Scientist: A tyrosine juts from a helix of the target, a response regulator receiver protein from Nitritalea halalkaliphila, toward our 65-residue minibinder.

The target sequence is MLIIFKQILMMKLVLAGQNPYLKSIMNQYLAGIGYTVFCLDDASEGKLLVDRGEQIDLTLLLLDKEGFAKNFAQYLKEHYTANFGPIVGLKQESLAKREKEEAANFTDHLIDGFKTLSELSSHLPKALRTA

The starting binder is MSRRYRETRREVKRIIRENFPPEDARALERALDAMGGHSEAGPAEFLRQVESFFGYPLRRARRAA

In silico complex, binder last:
């Protein structure tokens, strides 16, 4: 009997940001379309994922004005350089040129100016391919 | 959990369903459900965060209660 075993490689994402509402919304959406999502409140929590041998395909950072995302990304790069995949900054608002240049200092990709969650998610496969 | 909380949550879900594509609305409603049991002000604050995140006011044909 040849049953096609669906070897679904579930993409594993870290989701980080200060806003618990946005994290919950993004978590529910991404999980609902098939991602395995690990929500982190603190970059030091990444140690638990490393210790368990989790291999993260992408890290999503909700960008803010208070520097949380920058500090989170810097901590991960300093402590877990090979474990968290490319870092993608997320901002609903379209960012000005100077803001994009600043984000590029600590992210590998930026997704900004999206109107819907499905629009946002349409960009995620591209970020994975260009990492 | 008070009747007022449940009524507000129901109203917020209605607003969400009226303003978003079905798959977005489902995620928003699930997120509200996951958070709403911890705060009586939660549904109204959740809606405010949704408006802030998407950058526009939502149509509220039935928000006045």
């Amino acid at each position: 009997m040849l049953i096609i075993f669906k070897q679904i490689l579930m993409m594993k994402l870290v989701l980080a940001g200060q806003n618990p509402y946005l994290k919950s919304i993004m978590n529910q959406y991404l999980a609902g379309i098939g991602y395995t999502v690990f929500c982190l409140d603190d970059a030091s929590e990444g140690k638990l994922l490393v210790d368990r041998g989790e291999q993260i395909d992408l890290t999503l950072l909700l960008l803010d004005k208070e520097g949380f995302a920058k500090n989170f990304a810097q901590y991960l790069k300093e402590h877990y350089t090979a474990n968290f995949g490319p870092i993608v900054g997320l901002k609903q608002e379209s960012l000005a040129k100077r803001e994009k240049e600043e984000a590029a200092n600590f992210t590998d990709h930026l997704i900004d100016g999206f109107k819907t969650l499905s629009e946002l998610s349409s960009h995620l496969p591209k970020a994975l391919r260009t990492a | 959990m008070s009747r007022r909380y449940r009524e507000t949550r129901r109203e917020v879900k209605r607003i969400i369903r009226e303003n978003f594509p079905p798959e977005d609305a489902r995620a928003l409603e699930r997120a509200l459900d996951a958070m709403g049991g911890h705060s009586e002000a939660g549904p109204a604050e959740f809606l405010r965060q949704v408006e802030s995140f998407f950058g526009y006011p939502l149509r509220r044909a039935r928000r006045a209660a």

How do they meet?

Colleague: Every structure and binding effect we discuss is a computed prediction, with no measurement behind it. That tyrosine is the target's Tyr21, on a helical face with Leu22, Ser24, Ile25, Gln28 and Tyr29. Nearby lie its Asn19, Gln92 and the stretch around Leu117. The binder rests its second and third helices on this surface. Each round mutates the template, meaning the best design so far.

Scientist: What does D24E do, in the binder's second helix?

Colleague: It is predicted to be neutral, so the template stays. Asp24 touches the target's Leu117 and hydrogen-bonds to its backbone. The longer glutamate still touches Leu117, reaches Tyr29 and bonds to the Ser118 backbone instead, while the binder's Phe53 also meets Leu117. One backbone bond seems to substitute for another.

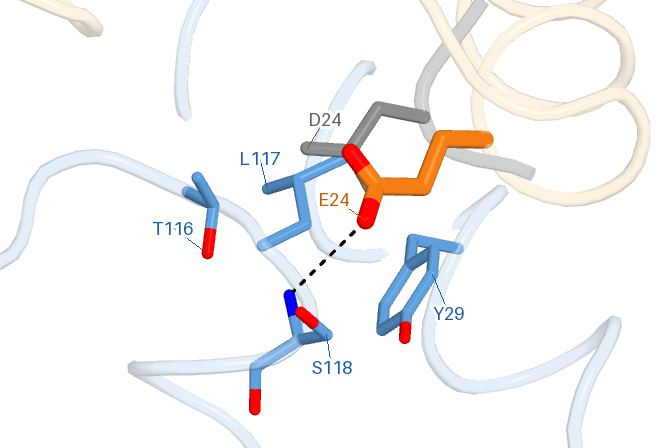
D24E beside target Tyr29, Thr116, Leu117 and Ser118, with the old side chain gray, the new one orange and target residues blue. Here and below, any dashes link polar atoms that lie close in one sampled model; only those that persist from model to model count as bonds in the text.

Scientist: And A31G, further along that helix?

Colleague: The modelled interaction gets weaker. Ala31 nestles against the target's Ser24 and Ile25. Glycine loses that packing, though its backbone bonds to Ser24 and the binder's Ala34 meets the target's Gln28. The methyl group probably fills useful space, and glycine also tends to destabilize helices.

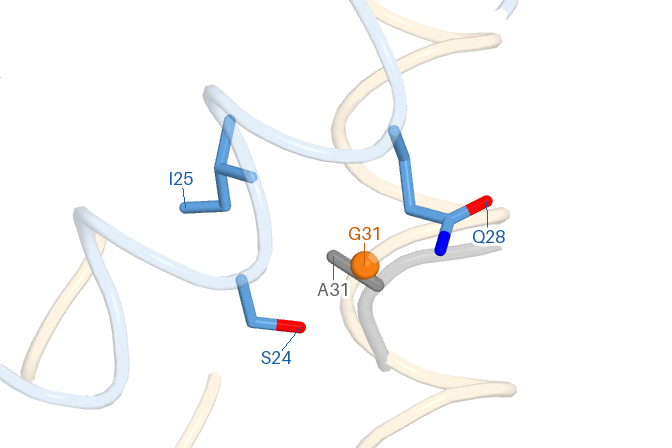
A31G with target Ser24, Ile25 and Gln28.

Scientist: How about Q49M, in the third helix?

Colleague: The modelled interface deteriorates sharply. Gln49 lies against the target's Tyr21 and hydrogen-bonds to Asn19, whereas the methionine variant finds no reliable placement. Methionine is similar in size but lacks the amide, so this spot may prefer a polar tip.

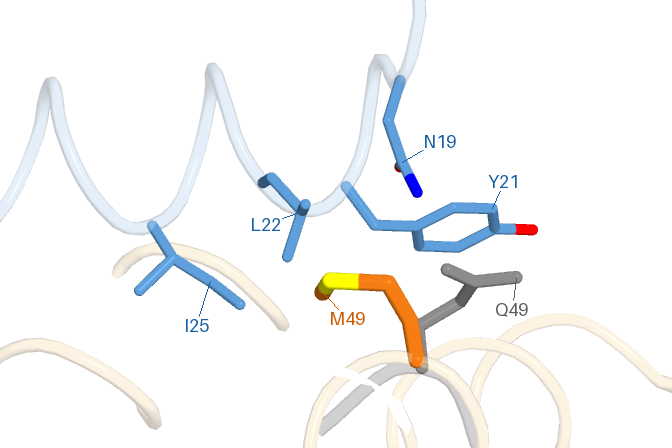
Q49M overlaid on the template's pose, with target Asn19, Tyr21, Leu22 and Ile25.

Scientist: What happens with L28E?

Colleague: It is predicted to be strongly deleterious. The binder's Leu28 presses on the target's Ile25, and with glutamate no convincing complex emerges. Burying a charge against a hydrocarbon side chain is the likely cost.

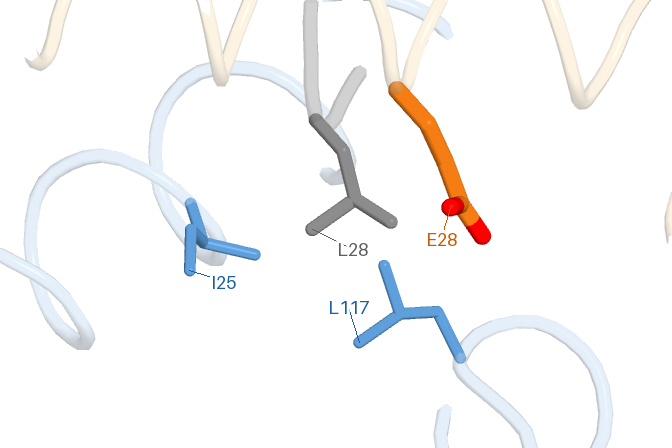
L28E overlaid on the template's pose, with target Ile25 and Leu117.

Scientist: What about F53I, in the third helix?

Colleague: The modelled interaction gets much stronger, and this becomes the template. Phe53 contacts the target's Leu22, Gln92 and Phe114. Isoleucine keeps Leu22 and trades the others for Tyr21. A compact, branched side chain may seat better against the target's helix than the broad ring does.

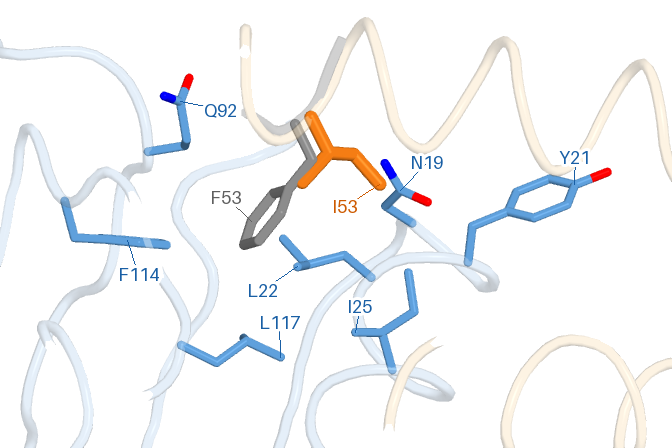
F53I with target Asn19, Tyr21, Leu22, Ile25, Gln92, Phe114 and Leu117.

Scientist: Suppose we combine D24S, A34K, E45M and S52A?

Colleague: That set is predicted to be highly deleterious, leaving the binder's position uncertain. In the template, Asp24 bonds to the target's Leu117 backbone, Ala34 grazes its Ser24 and Gln28, Glu45 brushes Tyr21, and Ser52 has no lasting partner. Serine may be too short to replace the aspartate, but no mutation here is isolated.

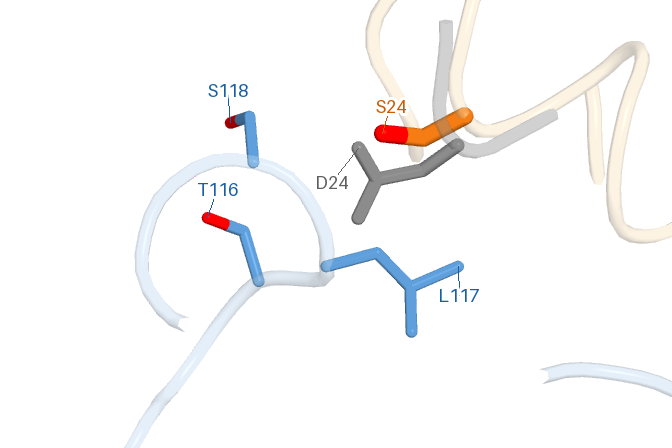
D24S overlaid on the template's pose, with target Thr116, Leu117 and Ser118.

Scientist: And E23L, M35I, G36S and I53F together?

Colleague: The modelled interface deteriorates greatly, with no dependable docking. Glu23 normally touches and hydrogen-bonds to the target's Tyr29, a bond leucine's side chain cannot make. Met35 covers the target's Pro20, Tyr21 and Ser24, while Gly36 sits in a loop without steady contact. Reversing F53I plausibly hurts, though the other mutations may contribute.

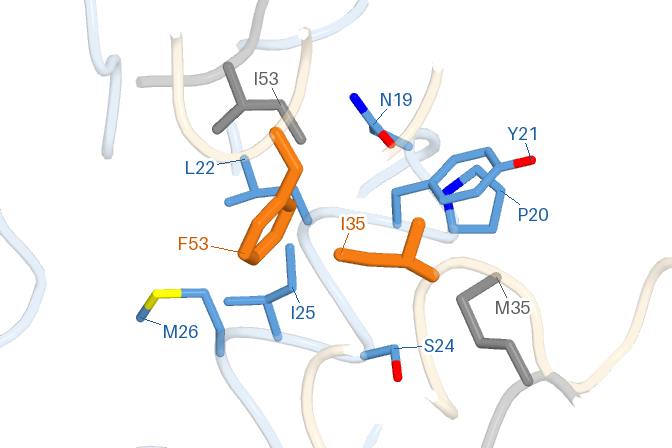
I53F and M35I overlaid on the template's pose, with target Asn19, Pro20, Tyr21, Leu22, Ser24, Ile25 and Met26.

Scientist: What does Y56R do, in the loop after the third helix?

Colleague: The modelled interaction is essentially unchanged, and the template stands. Tyr56 only skims the target's Lys115, and arginine finds no regular partner, so little seems to be at stake.

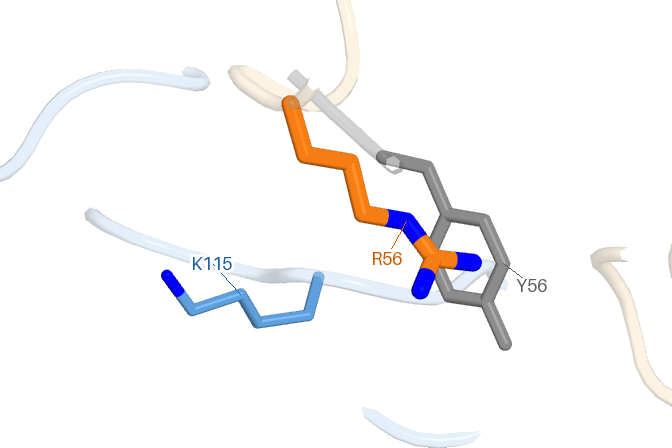
Y56R with target Lys115.

Scientist: How do P21R, A27S, I53V and Y56F fare?

Colleague: Together they are predicted to be very deleterious, and no trustworthy arrangement appears. The binder's Pro21 and Tyr56 hardly engage the target, but Ala27 lies against its Gln28 and Tyr29, and Ile53 against Tyr21 and Leu22. Adding a hydroxyl at 27 or trimming a carbon at 53 could spoil close packing, though we cannot separate the effects.

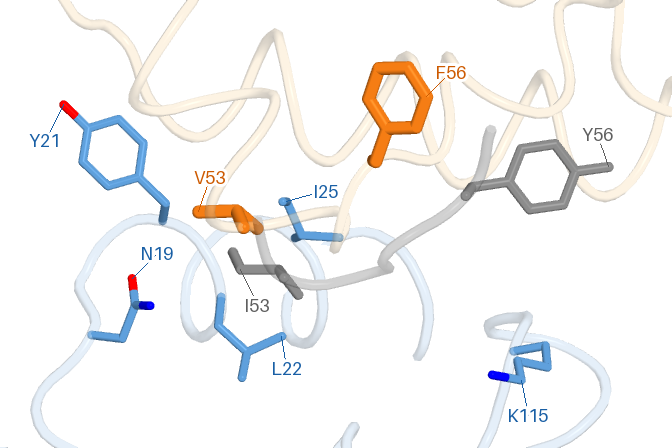
I53V and Y56F overlaid on the template's pose, with target Asn19, Tyr21, Leu22, Ile25 and Lys115.

Scientist: What of E23D, D24E, Q49L and Y56F?

Colleague: The modelled interaction gets far weaker, and the binder has no well-defined placement. D24E was neutral earlier and Tyr56 is marginal, which casts suspicion on the others. Aspartate at 23 may fall short of the target's Tyr29, and leucine makes position 49 nonpolar. In this template, though, Gln49 touches Tyr21 without bonding to Asn19, so losing that bond is no explanation.

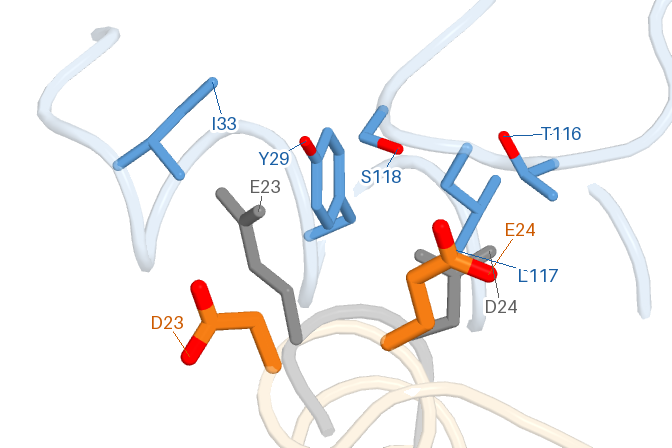
D24E and E23D overlaid on the template's pose, with target Tyr29, Ile33, Thr116, Leu117 and Ser118.

Scientist: And E23D with A41K, I53L and F54L?

Colleague: The modelled interface deteriorates markedly, and the binder docks differently. Asp23 loses the target's Tyr29, while position 41 stays out of contact. Leu53 leaves Tyr21 and Leu22 for Ile25, Thr116 and Leu117, bonding backbone to backbone with the last. Phe54 touches Leu117 and bonds through its backbone to Gln92, but Leu54 moves to Ile25 and Tyr29. The new contacts apparently cannot compensate, and the cause of the shift is unresolved.

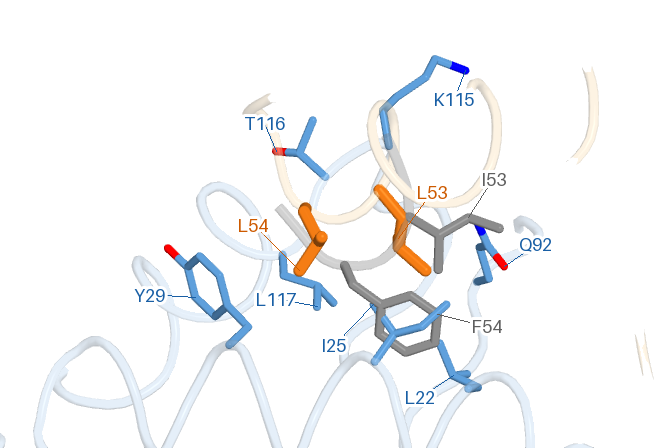
I53L and F54L with the old binder overlaid on the new pose, showing target Leu22, Ile25, Tyr29, Gln92, Lys115, Thr116 and Leu117.

Scientist: What comes of D24E, L28M, A44R and Y56R?

Colleague: The combination is predicted to be beneficial, and all of it enters the template. Glu24 keeps the contact and backbone bond with the target's Leu117 while adding Tyr29 and Thr116. Met28 takes over leucine's place on Ile25, and neither arginine has a steady partner. The binder's Glu23 stops packing against Tyr29, and Met35 leaves the target's Ser24. Glutamate's reach or methionine's flexibility may help, but D24E and Y56R were each neutral alone, and no single mutation earns the credit.

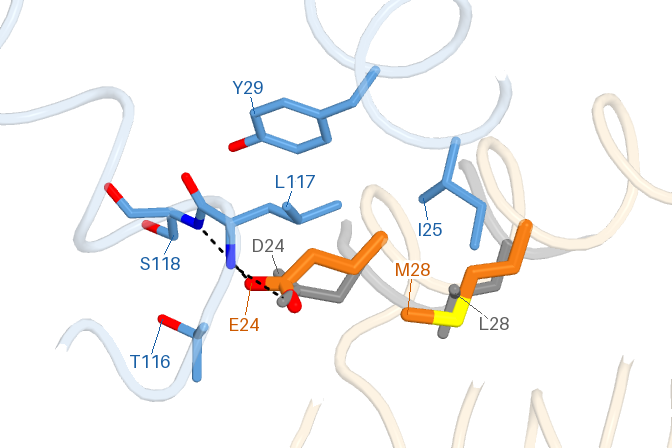
D24E and L28M with target Ile25, Tyr29, Thr116, Leu117 and Ser118.

Scientist: How about E24S, M35Y, Q49I and I53T?

Colleague: The modelled interaction gets much weaker, with no credible bound structure. Glu24 spans the target's Tyr29, Thr116 and Leu117, probably beyond serine's reach. Met35, Gln49 and Ile53 all touch Tyr21, and Ile53 also meets Leu22 and bonds through its backbone to Gln92. With so much disturbed at once, the blame cannot be assigned.

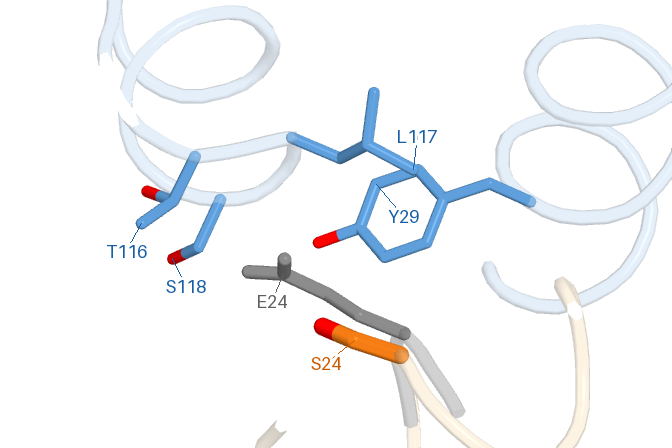
E24S overlaid on the template's pose, with target Tyr29, Thr116, Leu117 and Ser118.

Scientist: What does E24V do by itself?

Colleague: It is predicted to be severely deleterious. Valine still touches the target's Tyr29 and Leu117, but loses Thr116 and the hydrogen bond to the Leu117 backbone. Aspartate and glutamate both bond to this stretch, suggesting that a hydrogen-bond acceptor matters here beyond packing alone.

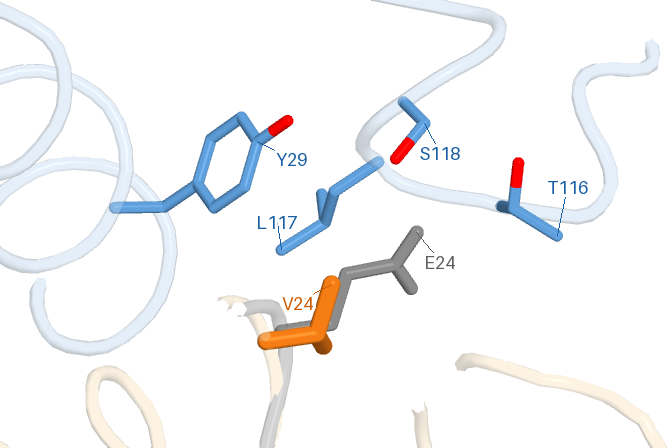
E24V with target Tyr29, Thr116, Leu117 and Ser118.

Scientist: And M35T, at the end of the second helix?

Colleague: The modelled interface holds about level, so the template is kept. Met35 touches the target's Tyr21, and the shorter threonine has no persistent contact. That touch seems dispensable.

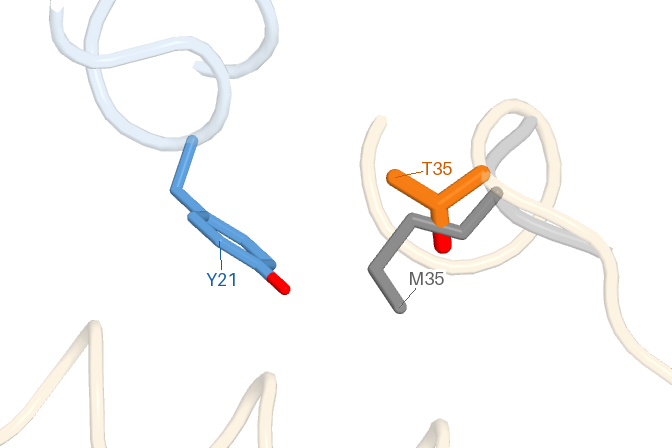
M35T with target Tyr21.

Scientist: What about F46L, in the third helix?

Colleague: The modelled interface deteriorates substantially. Leucine touches the target's Tyr21 and Ile25, just as Phe46 does. Elsewhere the binder's Ile53 loses Tyr21, while Gln49 regains its bond to Asn19 and Phe54 picks up Lys115 and Thr116. These contacts alone don't explain the drop, but the aromatic ring may fill the space better and support neighboring side chains.

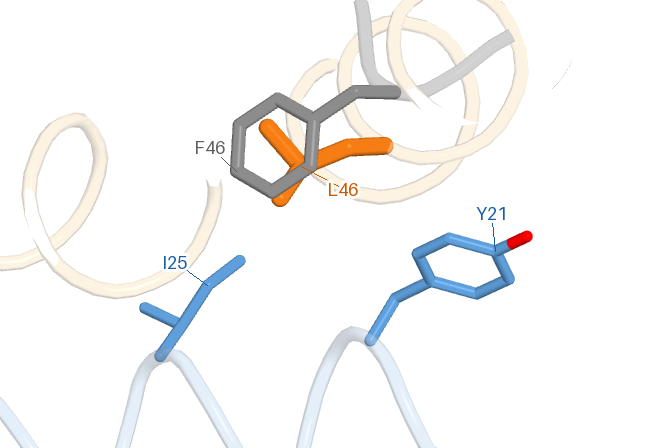
F46L with target Tyr21 and Ile25.

Scientist: And M35F?

Colleague: It is predicted to be neutral and is not carried forward. Phenylalanine keeps methionine's contact with the target's Tyr21 and adds Pro20 and Ser24. Since both shrinking and enlarging this side chain change little, it probably sits at a tolerant edge.

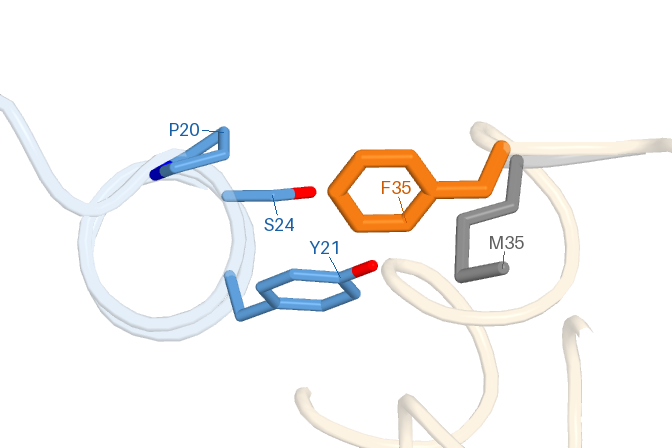
M35F with target Pro20, Tyr21 and Ser24.

Scientist: Which design comes out best overall?

Colleague: The one carrying F53I plus D24E, L28M, A44R and Y56R. Its interface is confidently modelled, and its predicted interaction is far stronger than the starting binder's.

Its sequence is MSRRYRETRREVKRIIRENFPPEEARAMERALDAMGGHSEAGPREFLRQVESIFGRPLRRARRAA

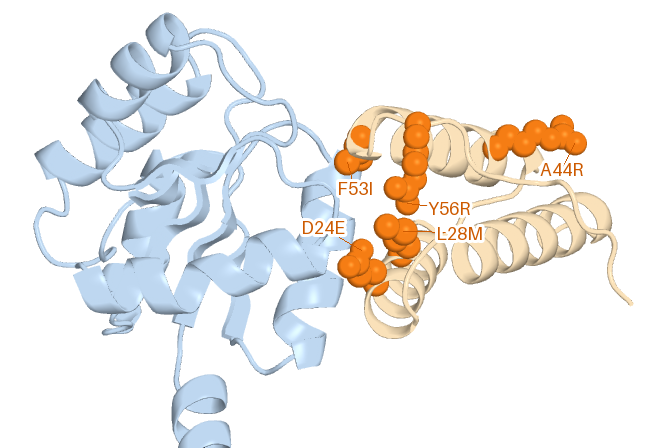
The whole final complex, with the target pale blue, the binder pale orange and side chains that differ from the start as orange spheres.

Scientist: So what does this target want from a binder?

Colleague: The predictions favor close hydrophobic packing around the target's Tyr21, Leu22 and Ile25. On the binder, that means an aromatic ring at 46, isoleucine at 53, leucine or methionine at 28, and alanine at 31. They also favor an acidic side chain at 24 that can hydrogen-bond to the target's backbone near Leu117, and glutamine at 49 beside Tyr21. Ala27 and Phe54 add packing, though neither is tested alone, while positions 35 and 56 appear tolerant.

The predictions argue against a charge at 28, glycine at 31, valine at 24, methionine at 49, leucine at 46 and phenylalanine at 53. In these models, extra contacts guarantee nothing, and what seems to count is whether each side chain's shape and polarity suit the patch it faces.